# Reading a binder interface on a DUF1016 domain

A helical phenylalanine, surrounded by other aromatic residues and by lysines and arginines, marks this site on the target, a DUF1016 N-terminal domain-containing protein. The binder is a 74-residue miniprotein with three helices.

Target sequence: MKNNETQMSQNNDFDGLVAHIQQTQDVLQNNARLVINRHVTAKAWLTGYYIVEYEQKGADRAKYGEQLLKKLAEKLKDKKTFSYRSLNIYRKFYLTYPA

Starting binder: DEEEEELIRAAFRTFELLRAYEEVIDDDEDDEENDEEEDELYDELLKFFDDFHKKNGGKSSIIRDFIIKYIKNQ

The two are predicted to dock like this:
Amino acid sequence: MKNNETQMSQNNDFDGLVAHIQQTQDVLQNNARLVINRHVTAKAWLTGYYIVEYEQKGADRAKYGEQLLKKLAEKLKDKKTFSYRSLNIYRKFYLTYPA
Amino acid sequence: DEEEEELIRAAFRTFELLRAYEEVIDDDEDDEENDEEEDELYDELLKFFDDFHKKNGGKSSIIRDFIIKYIKNQ
């Protein structure tokens, strides 16, 4: 009897502890996901913006079209993030939602 | 305002597709299933941009302002 009430009280306190820890993790994970989404969106849009700005402001630079994206992919260090395909996506993203 | 809200909701779909694509290209596993998923997401993104531009191109400034606000976290 007494052990059961003590155990139930400990279970309620322990269940509360578990719930607080889980809620804290859920909140922080959701916040991290939102930050990652904002980072990805900012990277894509701003990268596209700078590519398009470069193309528009340089007469000789405009001649390089598709070659520009390939040269840029070769020069940038992060090859996974800044492959030709990714740069094409970023350029089109900005053109869809231009400044 | 209702039209603007629908445009913003469509922009969120763009953001989630971009996130999914970025996760696939950042994956260290180089296998054919990952390459197929990358190809599918790439094609889906290009189609989404084209369809959105055809349907909503005149409202790009509204979305631009939303993107800037979204990036800044309000």
């Amino acid at each position: 009897m007494k052990n059961n009430e003590t155990q139930m009280s400990q279970n309620n306190d322990f269940d509360g502890l578990v719930a607080h820890i889980q809620q804290t993790q859920d909140v922080l994970q959701n916040n991290a996901r939102l930050v990652i989404n904002r980072h990805v969106t900012a990277k894509a849009w701003l990268t596209g913006y700078y590519i398009v700005e470069y193309e528009q402001k340089g007469a000789d630079r405009a001649k390089y079209g598709e070659q520009l994206l390939k040269k840029l992919a070769e020069k940038l260090k992060d090859k996974k993030t800044f492959s030709y395909r990714s740069l094409n996506i970023y350029r089109k993203f900005y053109l869809t939602y231009p400044a | 305002d209702e039209e603007e809200e629908e445009l913003i909701r469509a922009a969120f779909r763009t953001f989630e597709l971009l996130r999914a694509y970025e996760e696939v290209i950042d994956d260290d596993e180089d296998d054919e299933e990952n390459d197929e998923e990358e190809d599918e997401l790439y094609d889906e993104l290009l189609k989404f941009f084209d369809d959105f531009h055809k349907k909503n191109g005149g409202k790009s400034s509204i979305i631009r302002d939303f993107i800037i606000k979204y990036i800044k976290n309000q």

Every structure and effect described here is a computer prediction rather than a measurement. Each trial mutates the incumbent, the best binder so far, which stays in place unless a variant improves on it. Residues belong to the binder unless marked as the target's.

## Trial 1: Arg64Glu

What does reversing a charge in helix 3 do?

Result: Computed binding goes down. Arg64 lies against the target's Pro98 and Ala99, and the shorter, acidic glutamate may be unable to replace that packing. The variant has no reliable docked position, so this remains an inference.

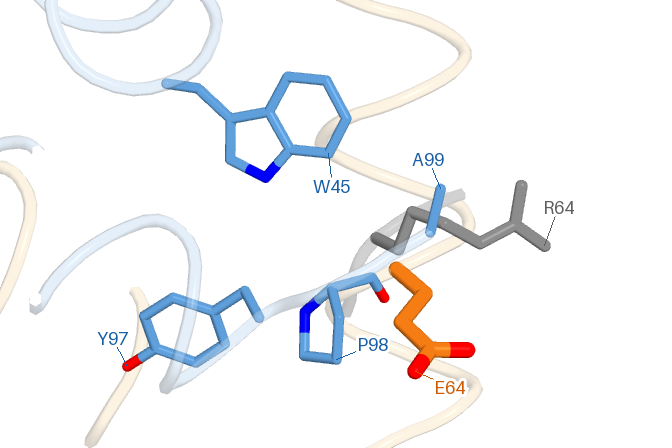
Arg64Glu near target Trp45, Tyr97, Pro98 and Ala99, with the old side chain gray, the new one orange and target residues blue. Throughout, dashed lines are the polar contacts of just the one model drawn; a bond that most other predictions lack is treated as absent in the text.

## Trial 2: Glu22Thr + Ile25Leu + Phe49Ile

How do three mutations across helices 1 and 2 fare?

Result: The calculation disfavors them and cannot place the binder with confidence. In the incumbent, Glu22 forms a salt bridge with target Lys43 and a hydrogen bond with target Tyr90, Ile25 only grazes the surface, and Phe49 covers target Lys92, Phe93 and Thr96. Losing the charge or the ring could matter, but neither is isolated.

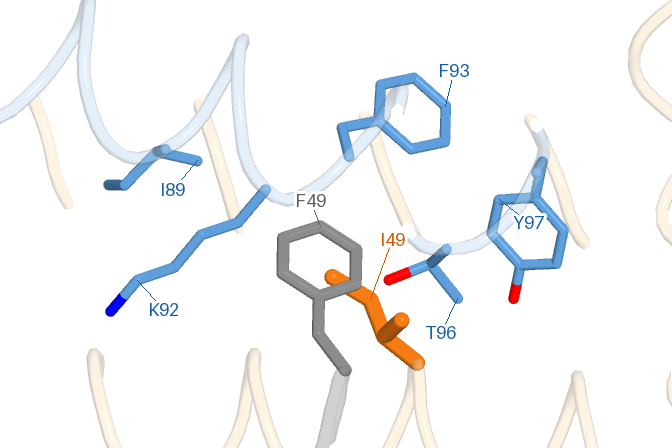
Phe49Ile beside target Lys92, Phe93, Thr96 and Tyr97.

## Trial 3: Tyr42Val

What follows when valine replaces a tyrosine in helix 2?

Result: The variant is a poorer predicted binder, with an uncertain placement. Tyr42 rests on target Arg85 and Ile89 and hydrogen-bonds to target Asn88. Valine, short and without a hydroxyl, probably cannot fill both roles.

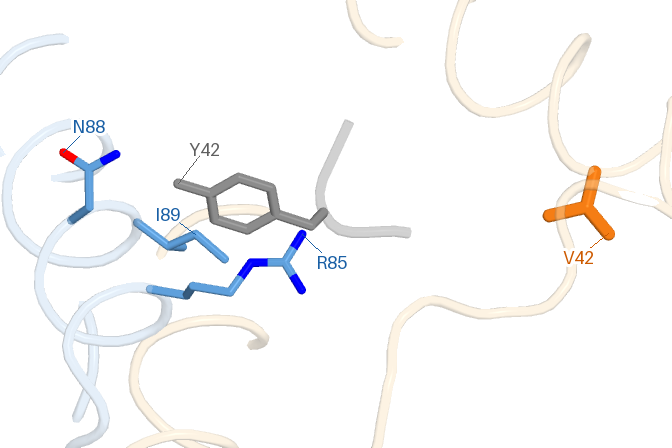
Tyr42Val, laid onto the earlier design's pose, near target Arg85, Asn88 and Ile89.

## Trial 4: Thr14Trp

How does a much larger side chain do at this position in helix 1?

Result: It brings a predicted loss. Thr14 touches target Phe93 and hydrogen-bonds to target Tyr97. Tryptophan may be too bulky beside those rings, though no dependable structure emerges to show it.

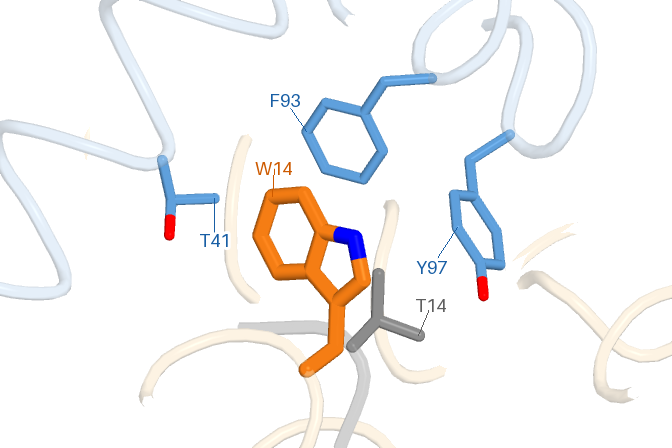
Thr14Trp near target Thr41, Phe93 and Tyr97.

## Trial 5: Leu46Glu + Ile63Val + Tyr70Phe

What comes of adding an acid to helix 2 while trimming two side chains in helix 3?

Result: Computed binding goes up, and all three mutations enter the incumbent. Glu46 keeps leucine's packing against target Lys92 and adds a salt bridge, as does the unchanged Asp50. Val63 still meets target Tyr97. Phe70 extends tyrosine's contact with target Arg38 to Asn37 and Thr41, and gains a backbone hydrogen bond to that arginine. Charge pairing and broader packing are plausible causes, but the credit is shared.

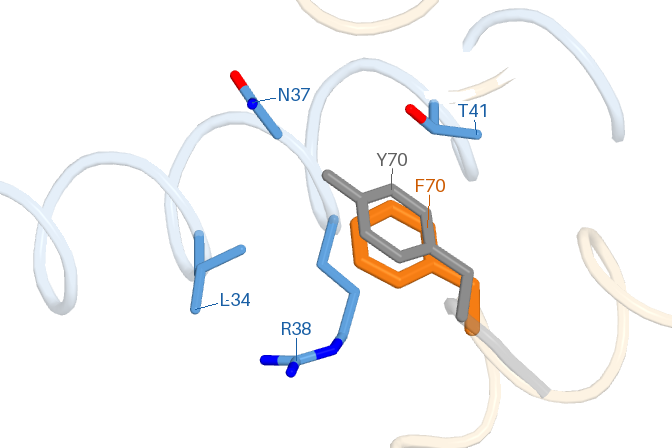
Tyr70Phe among target Leu34, Asn37, Arg38 and Thr41.

## Trial 6: Phe49Ile

What does this helix 2 mutation do alone?

Result: The predicted loss is large, and the complex is no longer modelled with confidence. Isoleucine is also hydrophobic, so what is missing is probably the broad ring that spans target Lys92, Phe93 and Thr96.

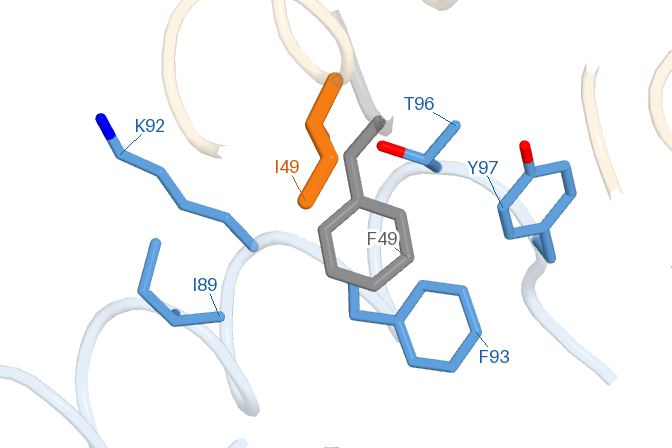
Phe49Ile with target Ile89, Lys92, Phe93, Thr96 and Tyr97.

## Trial 7: Leu18Phe

How does a ring fare in place of a helix 1 leucine?

Result: It is computed to be strongly unfavorable. Leu18 sits against target Ala44 and Phe93. A rigid ring may be hard to accommodate in this version of the binder, but the docking is too uncertain to reveal a cause.

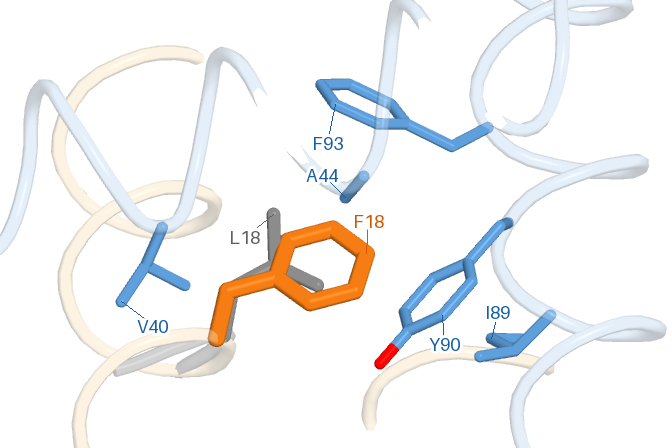
Leu18Phe among target Val40, Ala44, Ile89, Tyr90 and Phe93.

## Trial 8: Thr14Ile + Ile25Leu

What do two aliphatic replacements in helix 1 change?

Result: The pair is favored by the calculation and carried forward. Thr14, by now only brushing target Tyr97, gives way to an isoleucine that packs against target Phe93 and Tyr97. Leu25 turns a glancing contact with target Lys80 into a fuller one. Phe49 also reaches target Tyr97, while Tyr42 loses its hydrogen bond. Isoleucine plausibly adds nonpolar surface without tryptophan's bulk, though either mutation could be responsible.

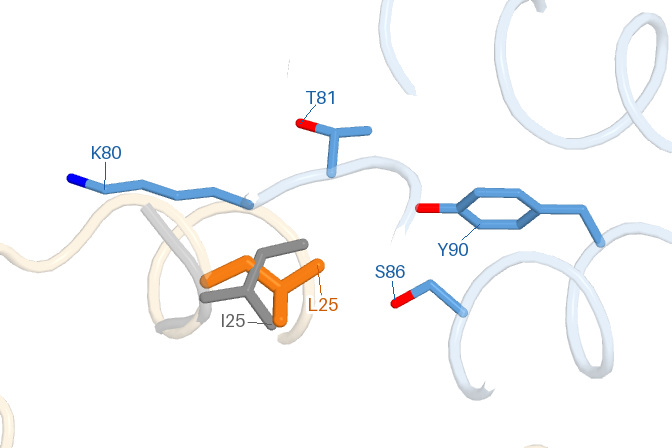
Ile25Leu near target Lys80, Thr81, Ser86 and Tyr90.

## Trial 9: Arg64Asp

How does aspartate do at this helix 3 position?

Result: Computed binding goes down sharply, leaving no trustworthy placement. In the incumbent, Arg64 lies along target Tyr97 and Ala99 and hydrogen-bonds to the backbone of target Pro98. Both acids tried are shorter than arginine and lack its hydrogen-bond donors, which may explain both losses.

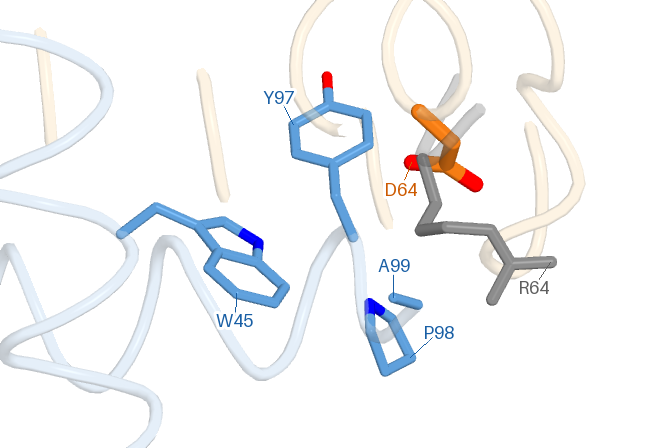
Arg64Asp beside target Trp45, Tyr97, Pro98 and Ala99.

## Trial 10: Asp26Glu

What is the effect of lengthening an acid at the end of helix 1?

Result: This is a predicted gain, and Glu26 joins the incumbent. Aspartate scarcely reaches target Lys80 and Thr81, whereas glutamate settles against that threonine, as Leu25 now does. Tyr42 regains its hydrogen bond to target Asn88, and Tyr21 loses one to target Ser86. The added reach seems to outweigh approaching the like charge of target Asp78.

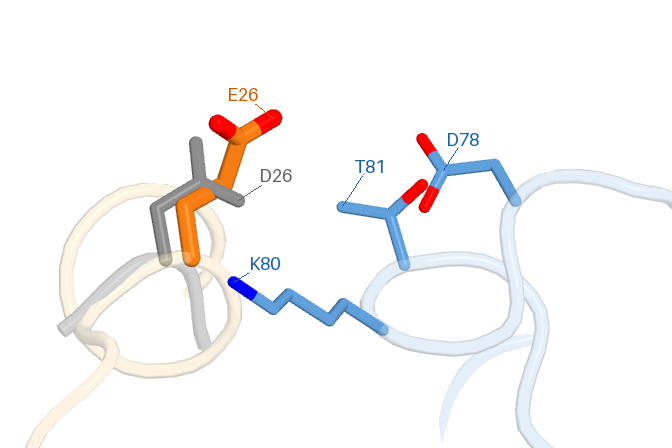
Asp26Glu near target Asp78, Lys80 and Thr81.

## Trial 11: Phe15Gln + Tyr42Asn + Ile71Phe

What happens with one mutation in each helix?

Result: The variant is a much poorer predicted binder, without a settled position. Amides replace the ring of Phe15, on target Thr41, and that of Tyr42, on target Arg85 and Ile89. A ring replaces Ile71, which fits against target Thr41, Ala42 and Trp45. Trial 3 makes position 42 a suspect, but any of the three could contribute.

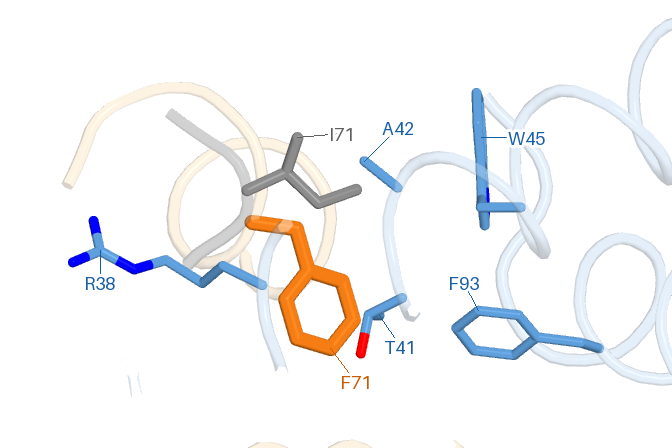
Ile71Phe among target Arg38, Thr41, Ala42, Trp45 and Phe93.

## Trial 12: Phe15Ile

How does isoleucine compare with this helix 1 phenylalanine?

Result: It is computed to be favorable and is kept. The contact shifts from target Thr41 to target Asn37. A compact, branched side chain may fit better along this target helix, although the contacts alone do not explain the gain.

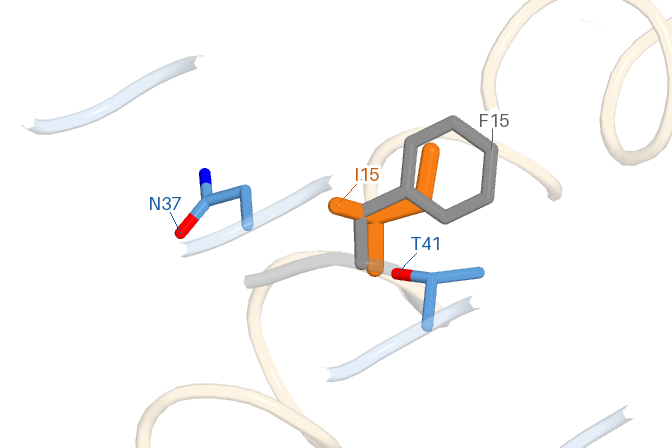
Phe15Ile beside target Asn37 and Thr41.

## Trial 13: Leu18Phe

What does this mutation do in the present incumbent?

Result: Computed binding is essentially unchanged, so Leu18 stays. The ring keeps leucine's contacts with target Ala44 and Phe93 and adds target Tyr90, to no net benefit. The contrast with trial 7 suggests that tolerance depends on the surrounding residues, perhaps the since-mutated positions 14 and 15.

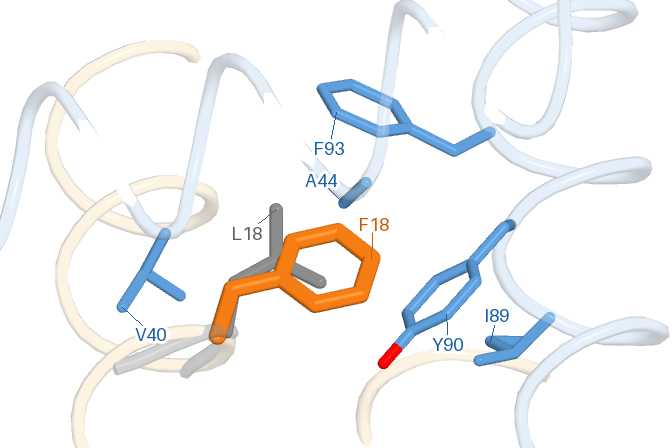
Leu18Phe with target Val40, Ala44, Ile89, Tyr90 and Phe93.

## Trial 14: Phe49Ile + Asn73Ser

How does the helix 2 isoleucine fare alongside a smaller residue near the C-terminus?

Result: The calculation strongly disfavors the pair. Ile49 still meets target Lys92 and Phe93 but loses target Thr96 and Tyr97. Ser73 preserves asparagine's hydrogen bond to target Arg38, without its packing. Glu22, Leu25 and Glu26 also stop packing against target Thr81.

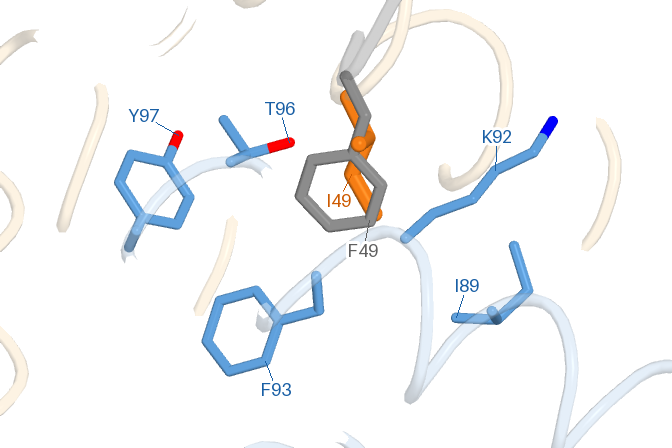
Phe49Ile near target Lys92, Phe93, Thr96 and Tyr97.

## Trial 15: Phe49Ile

And what if Asn73 is left in place?

Result: Computed binding again goes down steeply, so Phe49Ile is sufficient for a large loss. The same contacts with target Thr96, Tyr97 and Thr81 disappear. The ring appears both to cover its own patch and to help seat helix 1 farther away.

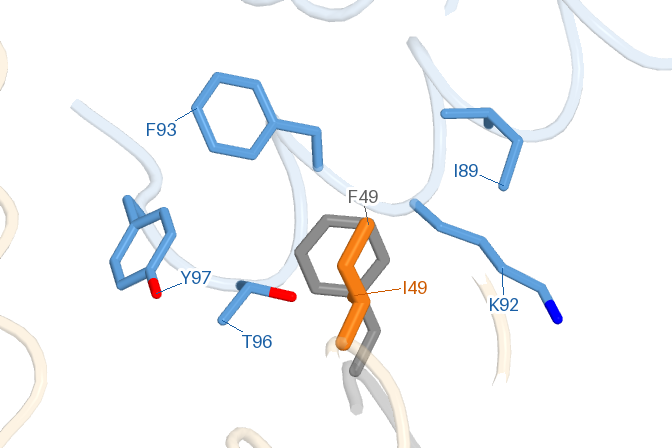
Phe49Ile alongside target Ile89, Lys92, Phe93, Thr96 and Tyr97.

## Trial 16: Phe49His + Ile71Phe

What comes of introducing histidine in helix 2 and phenylalanine in helix 3?

Result: There is a large predicted loss and no reliable model of the complex. Histidine is flat, but smaller and more polar than Phe49, and may cover target Phe93 and Tyr97 poorly. Phe71 may crowd target Thr41 and Ala42, where isoleucine fits. The two effects cannot be separated.

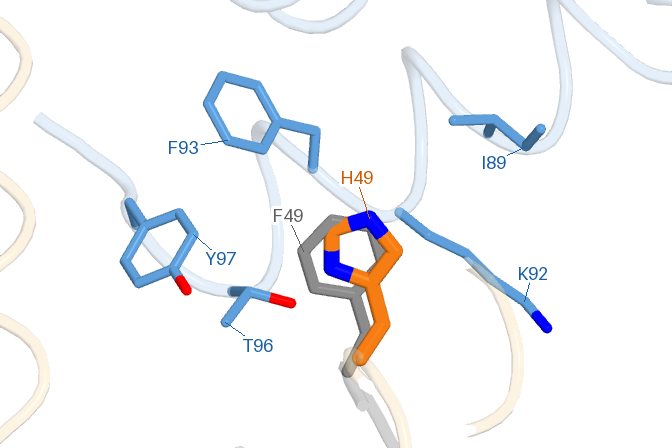
Phe49His beside target Lys92, Phe93, Thr96 and Tyr97.

## Trial 17: Ser60Arg

How does a long, positive side chain do early in helix 3?

Result: It is computed to be unfavorable. Ser60 tucks against target Tyr97, while arginine lies on target Thr96 instead. The hydrogen bonds from Arg64 to the target's Pro98 backbone and from Tyr42 to target Asn88 are lost, suggesting that the extra bulk shifts the binder.

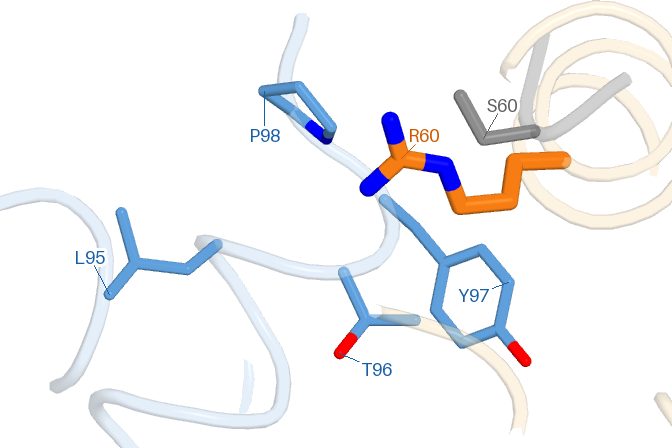
Ser60Arg near target Leu95, Thr96, Tyr97 and Pro98.

## Trial 18: Glu26Ala + Phe70Ile

What follows from shrinking side chains in helices 1 and 3?

Result: The variant is a far poorer predicted binder. Ala26 makes no lasting contact, and Glu22 and Leu25 also come away from target Thr81. Ile70 merely skims target Arg38, giving up phenylalanine's packing on target Asn37 and Thr41 and its backbone hydrogen bond. Both positions probably need their reach, though their shares are unknown.

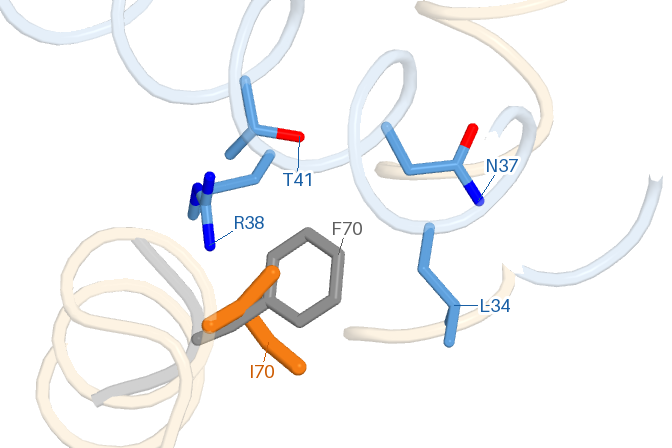
Phe70Ile among target Leu34, Asn37, Arg38 and Thr41.

## Trial 19: Ile15His

How does histidine do at this helix 1 position?

Result: Computed binding goes down markedly, and the binder's placement becomes doubtful. Ile15 packs against target Asn37. Since isoleucine also outperforms phenylalanine, the position seems to prefer a compact aliphatic group to a ring.

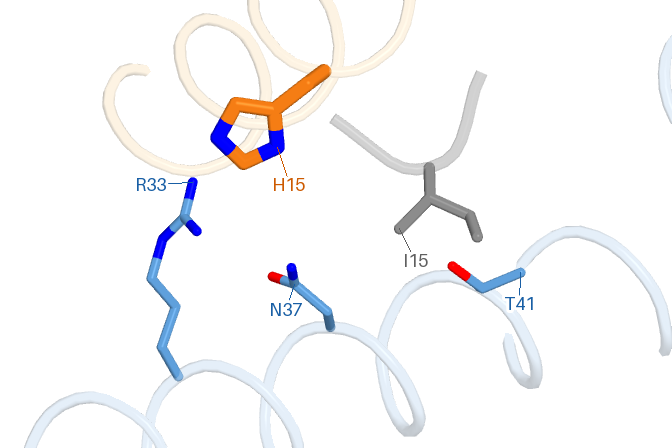
Ile15His, laid onto the earlier design's pose, near target Arg33, Asn37 and Thr41.

## The final design

The best design is the incumbent from trial 12, carrying Thr14Ile + Phe15Ile + Ile25Leu + Asp26Glu + Leu46Glu + Ile63Val + Tyr70Phe. It is a far better predicted binder than the start, and its interface is modelled with confidence.

Final binder: DEEEEELIRAAFRIIELLRAYEEVLEDDEDDEENDEEEDELYDELEKFFDDFHKKNGGKSSIVRDFIIKFIKNQ

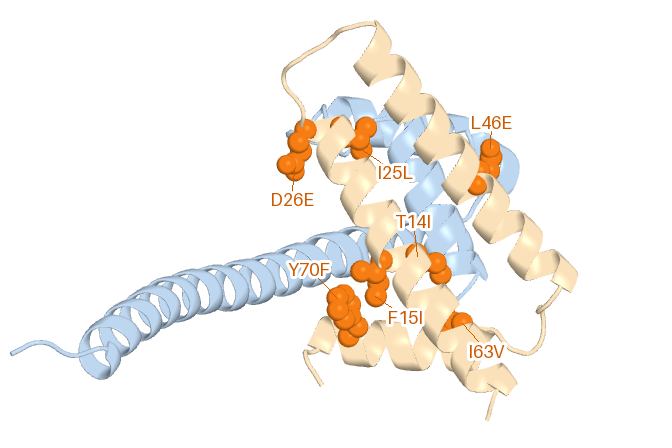
The final complex, with the target pale blue, the binder pale orange and side chains that differ from the start as orange spheres.

## What this target wants

The predictions favor nonpolar cover over target Phe93 and Tyr97, above all from Phe49, supported by Ile14 and Leu18. Nearby, they favor a small Ser60 and an Arg64 that reaches the target's Pro98 backbone. Elsewhere they prefer Tyr42 across target Arg85, Asn88 and Ile89, Ile15 against target Asn37, and Glu26 against target Thr81.

Acids face the target's positive charges, with Glu22 at Lys43, Asp28 at Lys80, Glu38 and Asp39 at Arg85, and Glu46 and Asp50 at Lys92, although none of these pairings is tested alone. Support for Ile14, Leu25, Val63, Phe70 and Ile71 likewise comes from combined mutations.

The predictions argue against isoleucine at binder position 49, valine at 42, acids at 64, tryptophan at 14, arginine at 60 and the rings tried at 15, while phenylalanine at 18 is neutral at best.